Target, a bacterial DUF427 domain-containing protein: MIRAVWNGTVVAETPRTVRVEGNHYFPPDSVRRDFFLDSATKSVCPWKGLAHYYTLTVNGDVNPDAAWDYPKPSPLARRIKNHVAFWNGVEIQGEPEGPRRGLADRLPAWLGGRQ

Starting design, a 94-residue minibinder: NEPPPPHRPRSKREAVEDLIEALEFFVADEEADDPDEALEVFEKYLKKISGDSKKAERLVDELKEALKSADEDPEEFEEKLVKLLKKIVRELLQ

In silico complex, binder last:
């Protein structure tokens, strides 16, 4: 399991994230929306598109703009549509589920990867 | 391990690194249907970094050629992609 933890609380948890530019992108259904508040902050990534930000609130503590996603990503970044990434003191803990095996065991089916 | 902000001014080296990440992310998309829209975004980004529309068009043409091998000859595709990435670094960061 990979977890995003802030202020001692797990705010997202998933068996697997998408890694882009050193960040973990959590599937949209893996985040604890109870801890999220909308933010007016936006930013533009040249190849991912317009990022929307969220403020984390945990047990009365506030972490402004600590999370972001791409609700309408560019065509290059459609794999992370609505996936949530974290920064600003949010720790990423744990490991993806499933053992790491040799390359043949991780290959896509069109290469004849083992099961 | 502190992630970089998703939106800060980027140096030219950082912009090229982002471009390479975008390319790797694009080619790993096994559910891709029609790549033309993604290639247009990629070309616009190359033009922005290089300031050279002809260079960007040539680099995109090389990517299109490499993509023809992706399903039928993945080793050839990977070799062409590695050569293209080295060319992007050389031509945009010289």

The site includes the target's strand residues Val18 and Val20, loops bearing Glu21, Trp47 and Ser74 through Ile80, and a helical stretch around Leu103 and Trp110. All structures and outcomes here are model predictions, and experiments might disagree. Each round changes the template, the best binder so far. Initially that is the starting design, which the model cannot place with confidence.

What does Pro6Asp/Phe26Tyr/Glu79Asp do? It scores above the start and becomes the template. The binder now has a defined pose, with Tyr26 in helix 1 against target Leu76. Neither Asp6, in the opening loop, nor Asp79, in helix 4, holds a steady contact. A tyrosine ring suits a leucine surface, but the gain cannot be assigned to one change.

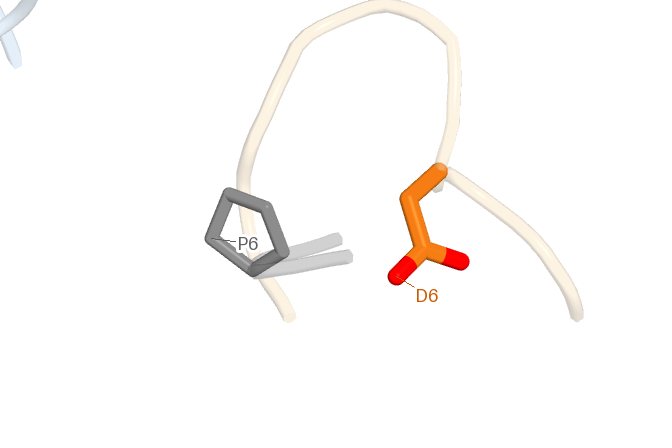
Pro6Asp, with the old binder laid onto the new pose, the old side chain gray and the new orange; target residues, blue in close-ups, are too distant to appear. The close-ups each come from a single predicted structure, whose polar contacts are dashed; the description keeps to bonds found in a majority of the models.

How does Phe25Thr/Glu37Lys/Tyr45Phe compare? Predicted binding is reduced, and the pose becomes uncertain. In the template, Phe25 of helix 1 nestles among target Val18, Val20, Trp47, Ala77, Arg79 and Ile80. In helix 2, Glu37 touches target Pro75 and pairs with Arg78, while Tyr45 lies on target Pro46 and Trp47. Losing a ring from that largely hydrophobic patch is a plausible cause, though not isolated here.

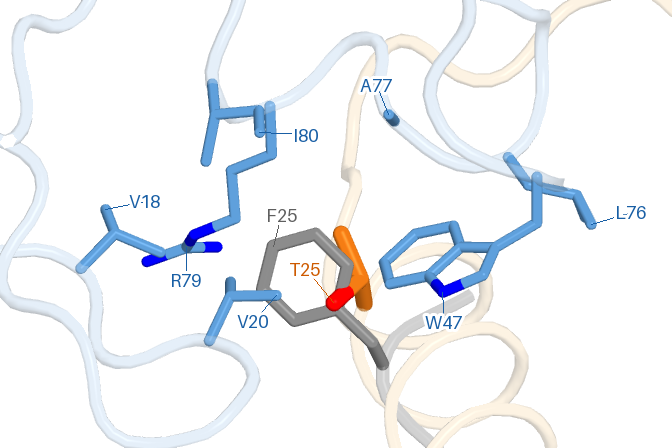
Phe25Thr with target Val18, Val20, Trp47, Leu76, Ala77, Arg79 and Ile80.

What follows from Pro3Gly/Asp18Ser/Val89Arg? The variant is predicted to bind better, and all three changes are kept. Asp18 in helix 1 sat near the equally negative target Glu21, whereas neutral Ser18 hydrogen bonds to that residue and to target Trp47, probably replacing repulsion with attraction. Loop residue 3 loses most of its packing on target Trp87, and position 89 in helix 4 still has no steady partner. The pose also shifts, bringing binder Val41 onto target Ser74 and Pro75 and parting binder Phe25 from target Ile80.

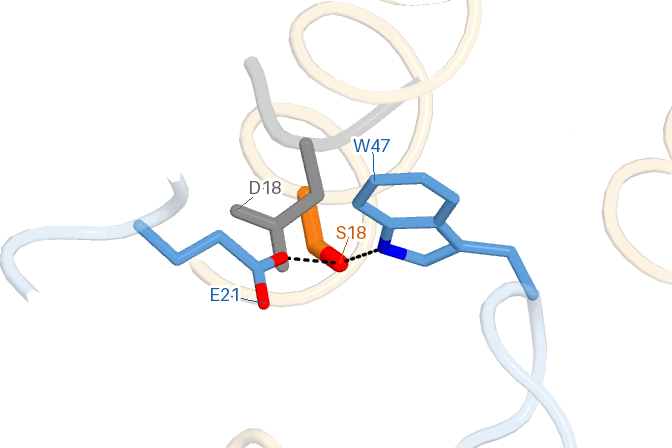
Asp18Ser with target Glu21 and Trp47.

Where does Asp33Lys rank? It scores above the template and replaces it. This loop position trades a salt bridge with target Arg78 for a backbone hydrogen bond to the same residue. Charge pairing would favor the aspartate, so the contacts do not readily explain the gain.

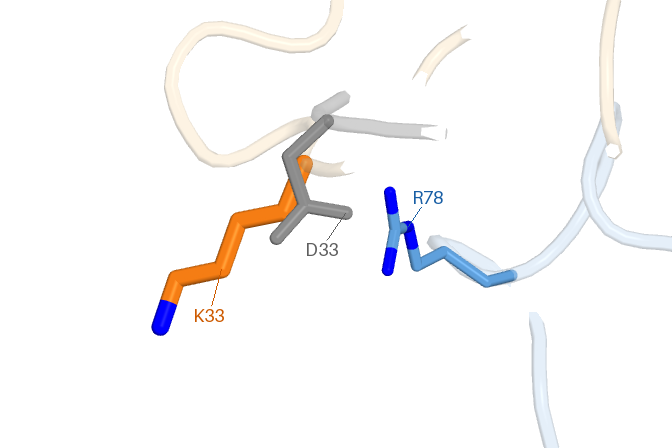
Asp33Lys with target Arg78.

What comes of Glu17Trp/Ala28Lys/Tyr45Gln? Predicted binding is sharply reduced. In helix 1, Trp17 reaches target Gly112 through Arg114, where the glutamate had no steady contact. However, Lys28 keeps only target Ala104 of the Leu103 and Ala104 pair that alanine touched, and Gln45 keeps target Pro46 but loses Trp47. Binder Glu30 also loses its salt bridge to target Arg106. The new packing apparently cannot offset these losses.

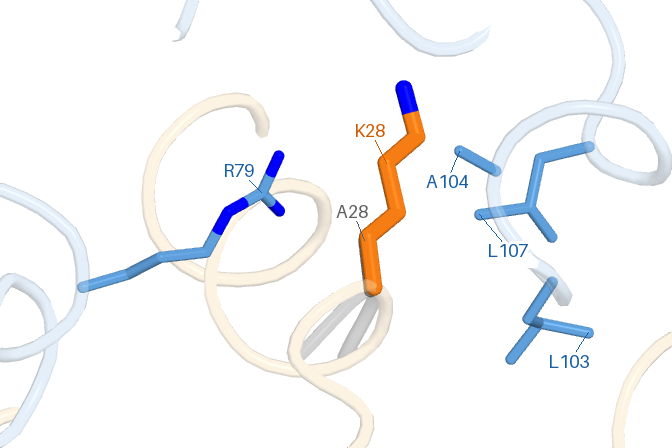
Ala28Lys with target Arg79, Leu103, Ala104 and Leu107.

How much does Glu21Asp matter? The design scores far below the template. The binder's Glu21, in helix 1, rests on target Val20 and Glu21 and hydrogen bonds to the latter's backbone, despite their matching charges. Aspartate, one carbon shorter, retains only the packing on target Glu21, which suggests that reach matters. Elsewhere, binder Asp6 gains contacts with target Tyr25 and Trp68, while the bridge from binder Glu30 to target Arg106 breaks.

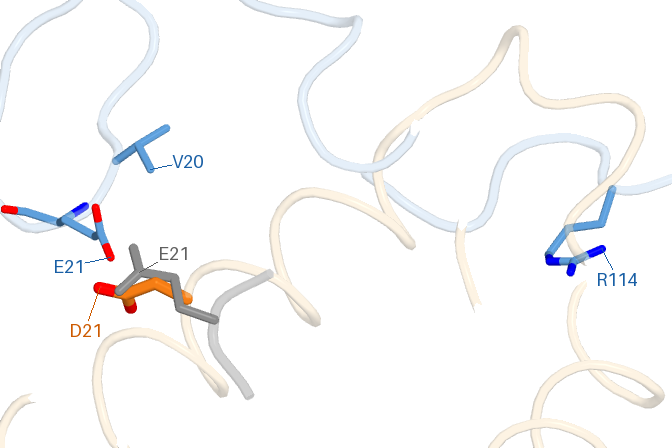
Glu21Asp with target Val20, Glu21 and Arg114.

What is the effect of Gly3Trp/Ser18Lys/Ala28Trp? It is predicted to bind far worse, with no reliable pose. Gly3 only grazed target Trp87, but Ser18 hydrogen bonded to target Glu21 and Trp47, and Ala28 fitted against target Leu103 and Ala104. Larger side chains may crowd the latter two positions, even though lysine complements a glutamate's charge.

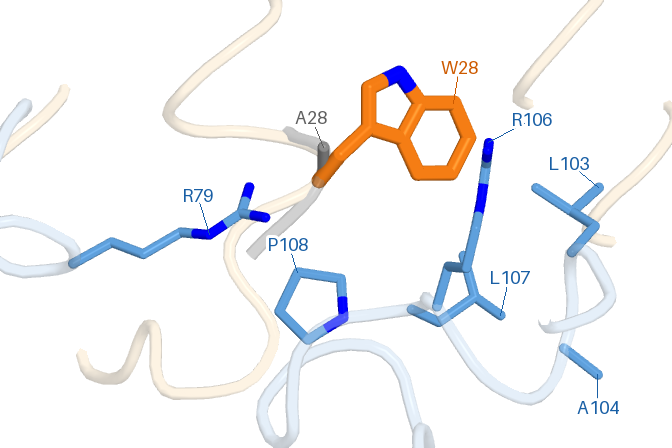
Ala28Trp with target Arg79, Leu103, Ala104, Arg106, Leu107 and Pro108.

How does Gly3Met/Ala22Leu/Glu24Val fare? It falls far below the template, and the model can no longer place it confidently. Besides enlarging the lightly engaged Gly3, it alters helix 1, where Ala22 sat against target Trp47 and Glu24 formed a salt bridge with target Arg114. Leucine may be too bulky beside the tryptophan, and valine cannot pair with arginine.

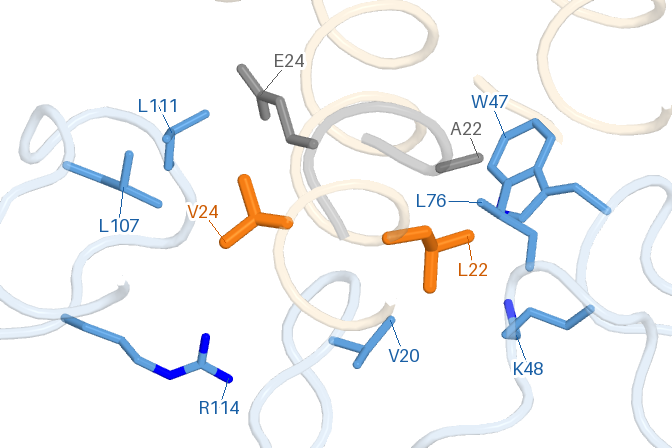
Ala22Leu/Glu24Val with target Val20, Trp47, Lys48, Leu76, Leu107, Leu111 and Arg114.

What happens with Arg8Glu/Glu21Tyr/Glu30Gln? Predicted binding is reduced. Tyr21 preserves the glutamate's packing and backbone hydrogen bond and also reaches target Trp47, but binder Ser18 loses its bond to target Glu21. In the loops, neutral Gln30 gives up the salt bridge and merely brushes target Arg106, while position 8 stays marginal near target Val44. The lost polar contacts may outweigh the added packing.

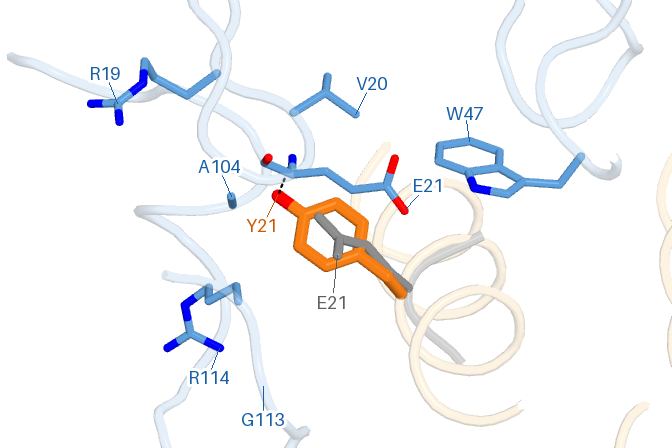
Glu21Tyr with target Arg19, Val20, Glu21, Trp47, Ala104, Gly113 and Arg114.

Where does His7Gln/Glu24Arg/Val41Glu land? It scores far below the template. Arg24 exchanges the salt bridge to target Arg114 for packing on target Leu107 and Gly112 and a hydrogen bond to the Ala104 backbone. Glu41, in helix 2, loses target Ser74 and puts a charge beside the nonpolar Pro75 and Leu76, probably a poor match. Loop residue Gln7 only skims target Val44. Helix 4 gains packing, but binder Glu30 again loses its bridge to target Arg106.

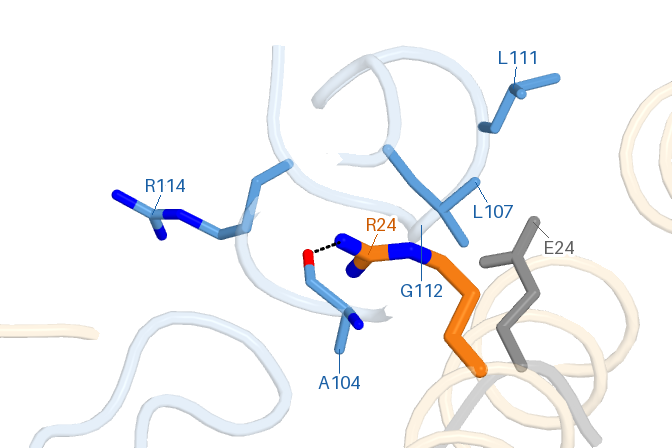
Glu24Arg with target Ala104, Leu107, Leu111, Gly112 and Arg114.

What does Glu31Leu do by itself? Predicted binding drops steeply, and the pose is no longer dependable. Glu31 had no steady target contact, so the contacts leave this unexplained. An acidic loop may suit the arginine-rich surface nearby, or leucine may alter the loop's shape.

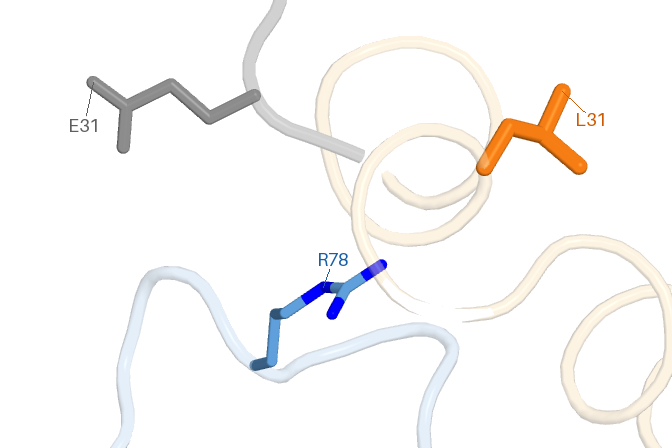
Glu31Leu with target Arg78, the variant laid onto the earlier design's pose.

How does Ala28Trp/Glu78Phe/Arg89Trp turn out? It is predicted to bind far worse. Trp28 leaves target Leu103 and Ala104 and only grazes target Arg79 and Pro108, consistent with too little room for a large ring. In helix 4, Phe78 loses the glutamate's packing on target Trp110. Trp89 removes a positive charge near target Arg114 but finds no partner, and the bridge from binder Glu30 to target Arg106 disappears.

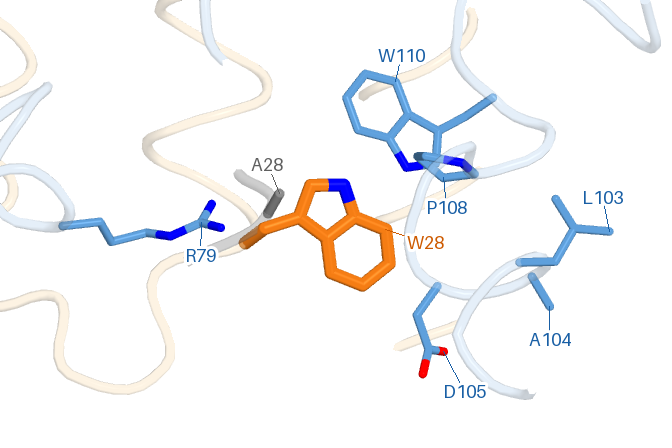
Ala28Trp with target Arg79, Leu103, Ala104, Asp105, Pro108 and Trp110.

What about Glu78Asp/Arg89Phe? This pair scores below the template, and the pose shifts. Asp78 leaves target Trp110 to form a salt bridge with target Arg106, which binder Glu30 gives up. Phe89 settles on target Trp110. These reasonable-looking contacts seem to replace existing ones rather than add to them.

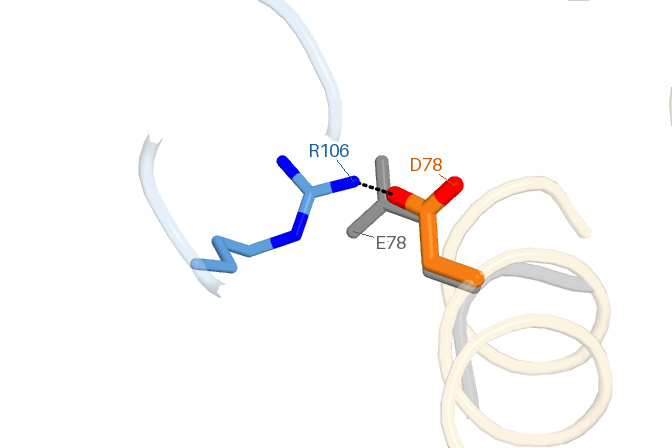
Glu78Asp with target Arg106, the old binder laid onto the new pose.

What results from Glu37Lys/Val82Ile? Predicted binding is improved, and both changes enter the template. Their own contacts weaken: Lys37 only brushes target Pro75, and Ile82 in helix 4 leaves target Trp110 to graze Leu111 and Gly112. Elsewhere, binder Phe25 regains target Ile80 and adds a backbone hydrogen bond with target Arg79, while binder Glu31 pairs with target Arg78. The benefit may therefore come indirectly, through better seating of helix 1 and the following loop.

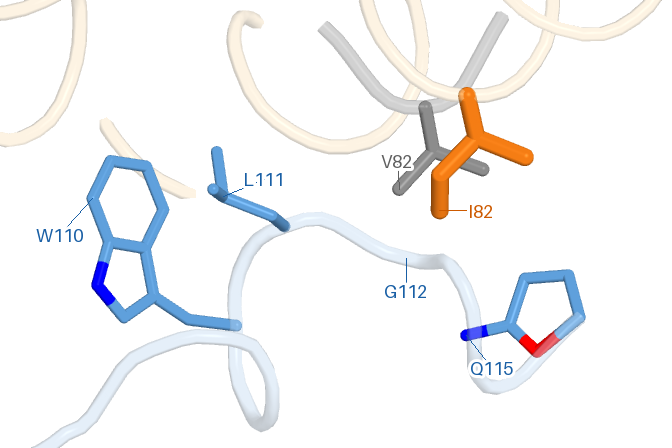
Val82Ile with target Trp110, Leu111, Gly112 and Gln115.

How does Phe25Thr behave alone? It is predicted to bind worse. Threonine keeps target Trp47 but loses Val18, Val20, Ala77, Arg79 and Ile80, along with the backbone hydrogen bond. A small polar side chain apparently cannot fill this patch, which supports the suspicion raised in the second round.

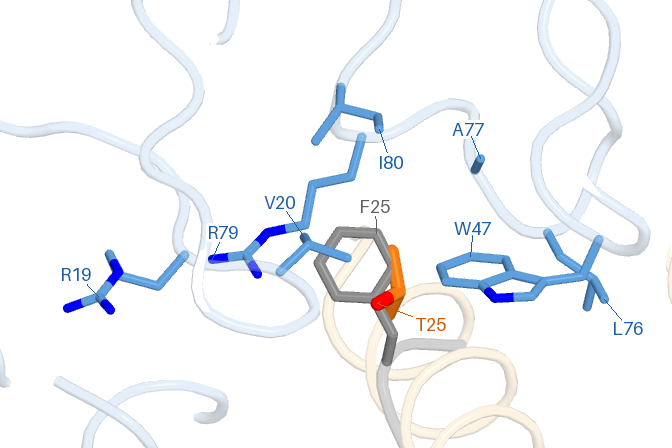
Phe25Thr with target Arg19, Val20, Trp47, Leu76, Ala77, Arg79 and Ile80.

How does Glu2Asn/Ile20Val/Glu24Ile rank? It comes in below the template. Positions 2 and 20 have no steady contact before or after. Glu24 rests on target Leu111 in this template, and isoleucine adds target Leu107. However, binder Phe25 loses target Ile80 and binder Ala28 loses target Leu103, so helix 1 may sit less well overall.

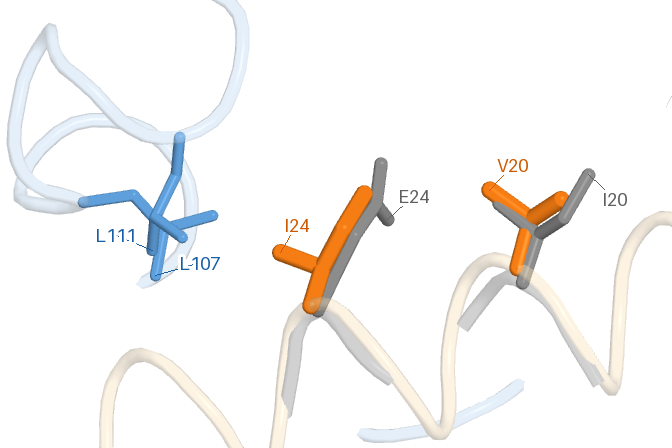
Ile20Val/Glu24Ile with target Leu107 and Leu111.

What does Glu21Asn bring? Predicted binding is reduced. Asparagine removes the repulsion with target Glu21 and still touches it but, like aspartate, loses target Val20 and the backbone hydrogen bond. Binder Leu81 also leaves target Leu111. Reach seems to count for more here than avoiding a like charge.

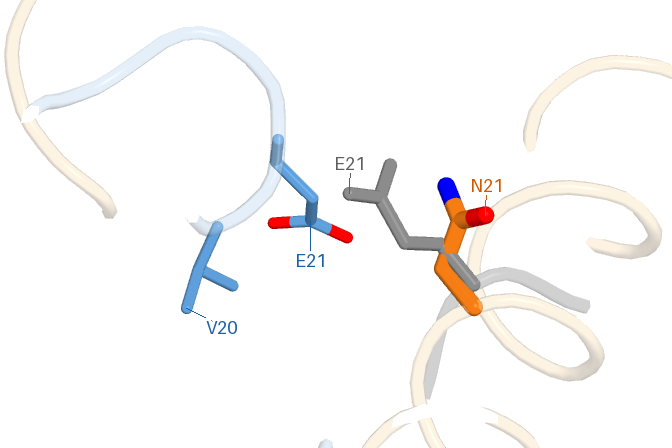
Glu21Asn with target Val20 and Glu21.

What is the outcome of Glu21Asp/Val27Ala/Val41Ile? It scores far below the template. Asp21 finds a salt bridge with target Arg114, but remains near the negative target Glu21 and again lacks the Val20 packing and backbone bond. Ala27 in helix 1 loses a faint contact with target Trp110, and Ile41 exchanges target Ser74 for Trp47. Since Glu21Asp alone caused a large drop earlier, it is the likeliest cause.

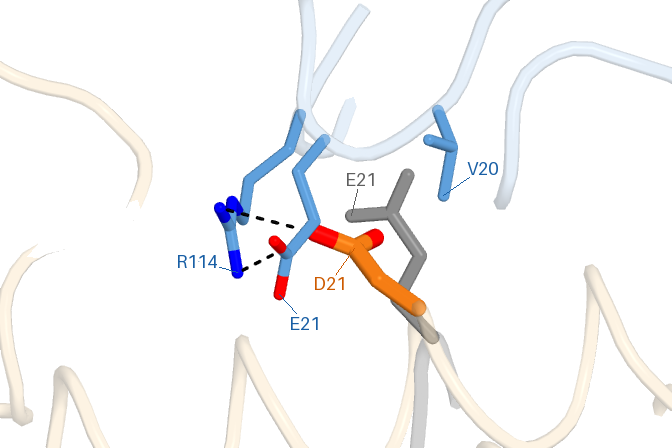
Glu21Asp with target Val20, Glu21 and Arg114.

The best design carries Pro3Gly/Pro6Asp/Asp18Ser/Phe26Tyr/Asp33Lys/Glu37Lys/Glu79Asp/Val82Ile/Val89Arg. It scores far above the start and has a confidently predicted interface.

Its sequence: NEGPPDHRPRSKREAVESLIEALEFYVADEEAKDPDKALEVFEKYLKKISGDSKKAERLVDELKEALKSADEDPEEFEDKLIKLLKKIRRELLQ

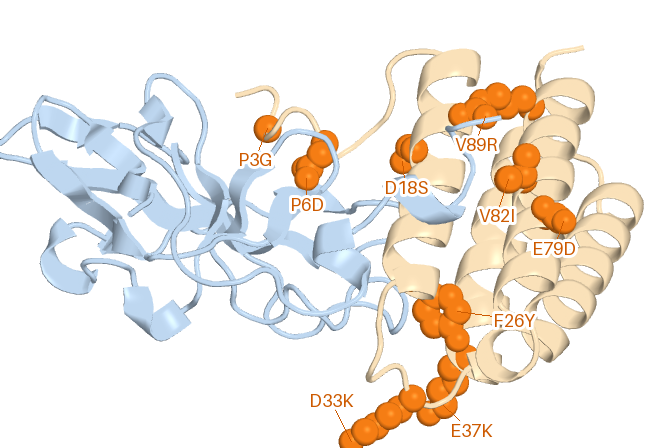
The final complex, with the target pale blue, the binder pale orange and side chains that differ from the start as orange spheres.

The predictions favor a binder anchored by helix 1, with a large hydrophobic ring at position 25 covering the patch formed by target Val18, Val20, Trp47, Ala77, Arg79 and Ile80. Position 21 does best with glutamate, long enough to reach target Val20 and the backbone of target Glu21. Less certainly, because they were tested only in combination, the predictions favor serine at 18 for hydrogen bonds to target Glu21 and Trp47, alanine at 22 and 28 where space seems tight, and tyrosine at 26 against target Leu76.

Around this core, binder Val41 and Tyr45 cover target Leu76, Pro46 and Trp47, while binder Phe77, Glu78 and Leu81 meet target Trp110 and Leu111. Acidic side chains supply the salt bridges, from binder Asp29 and Glu31 to target Arg78 and from binder Asp6 to target Lys48. The predictions argue against shrinking positions 21 or 25, putting leucine at 31 and, more tentatively, adding bulk at 18, 22 or 28, charge at 41, or extra packing that displaces the contacts of helix 1.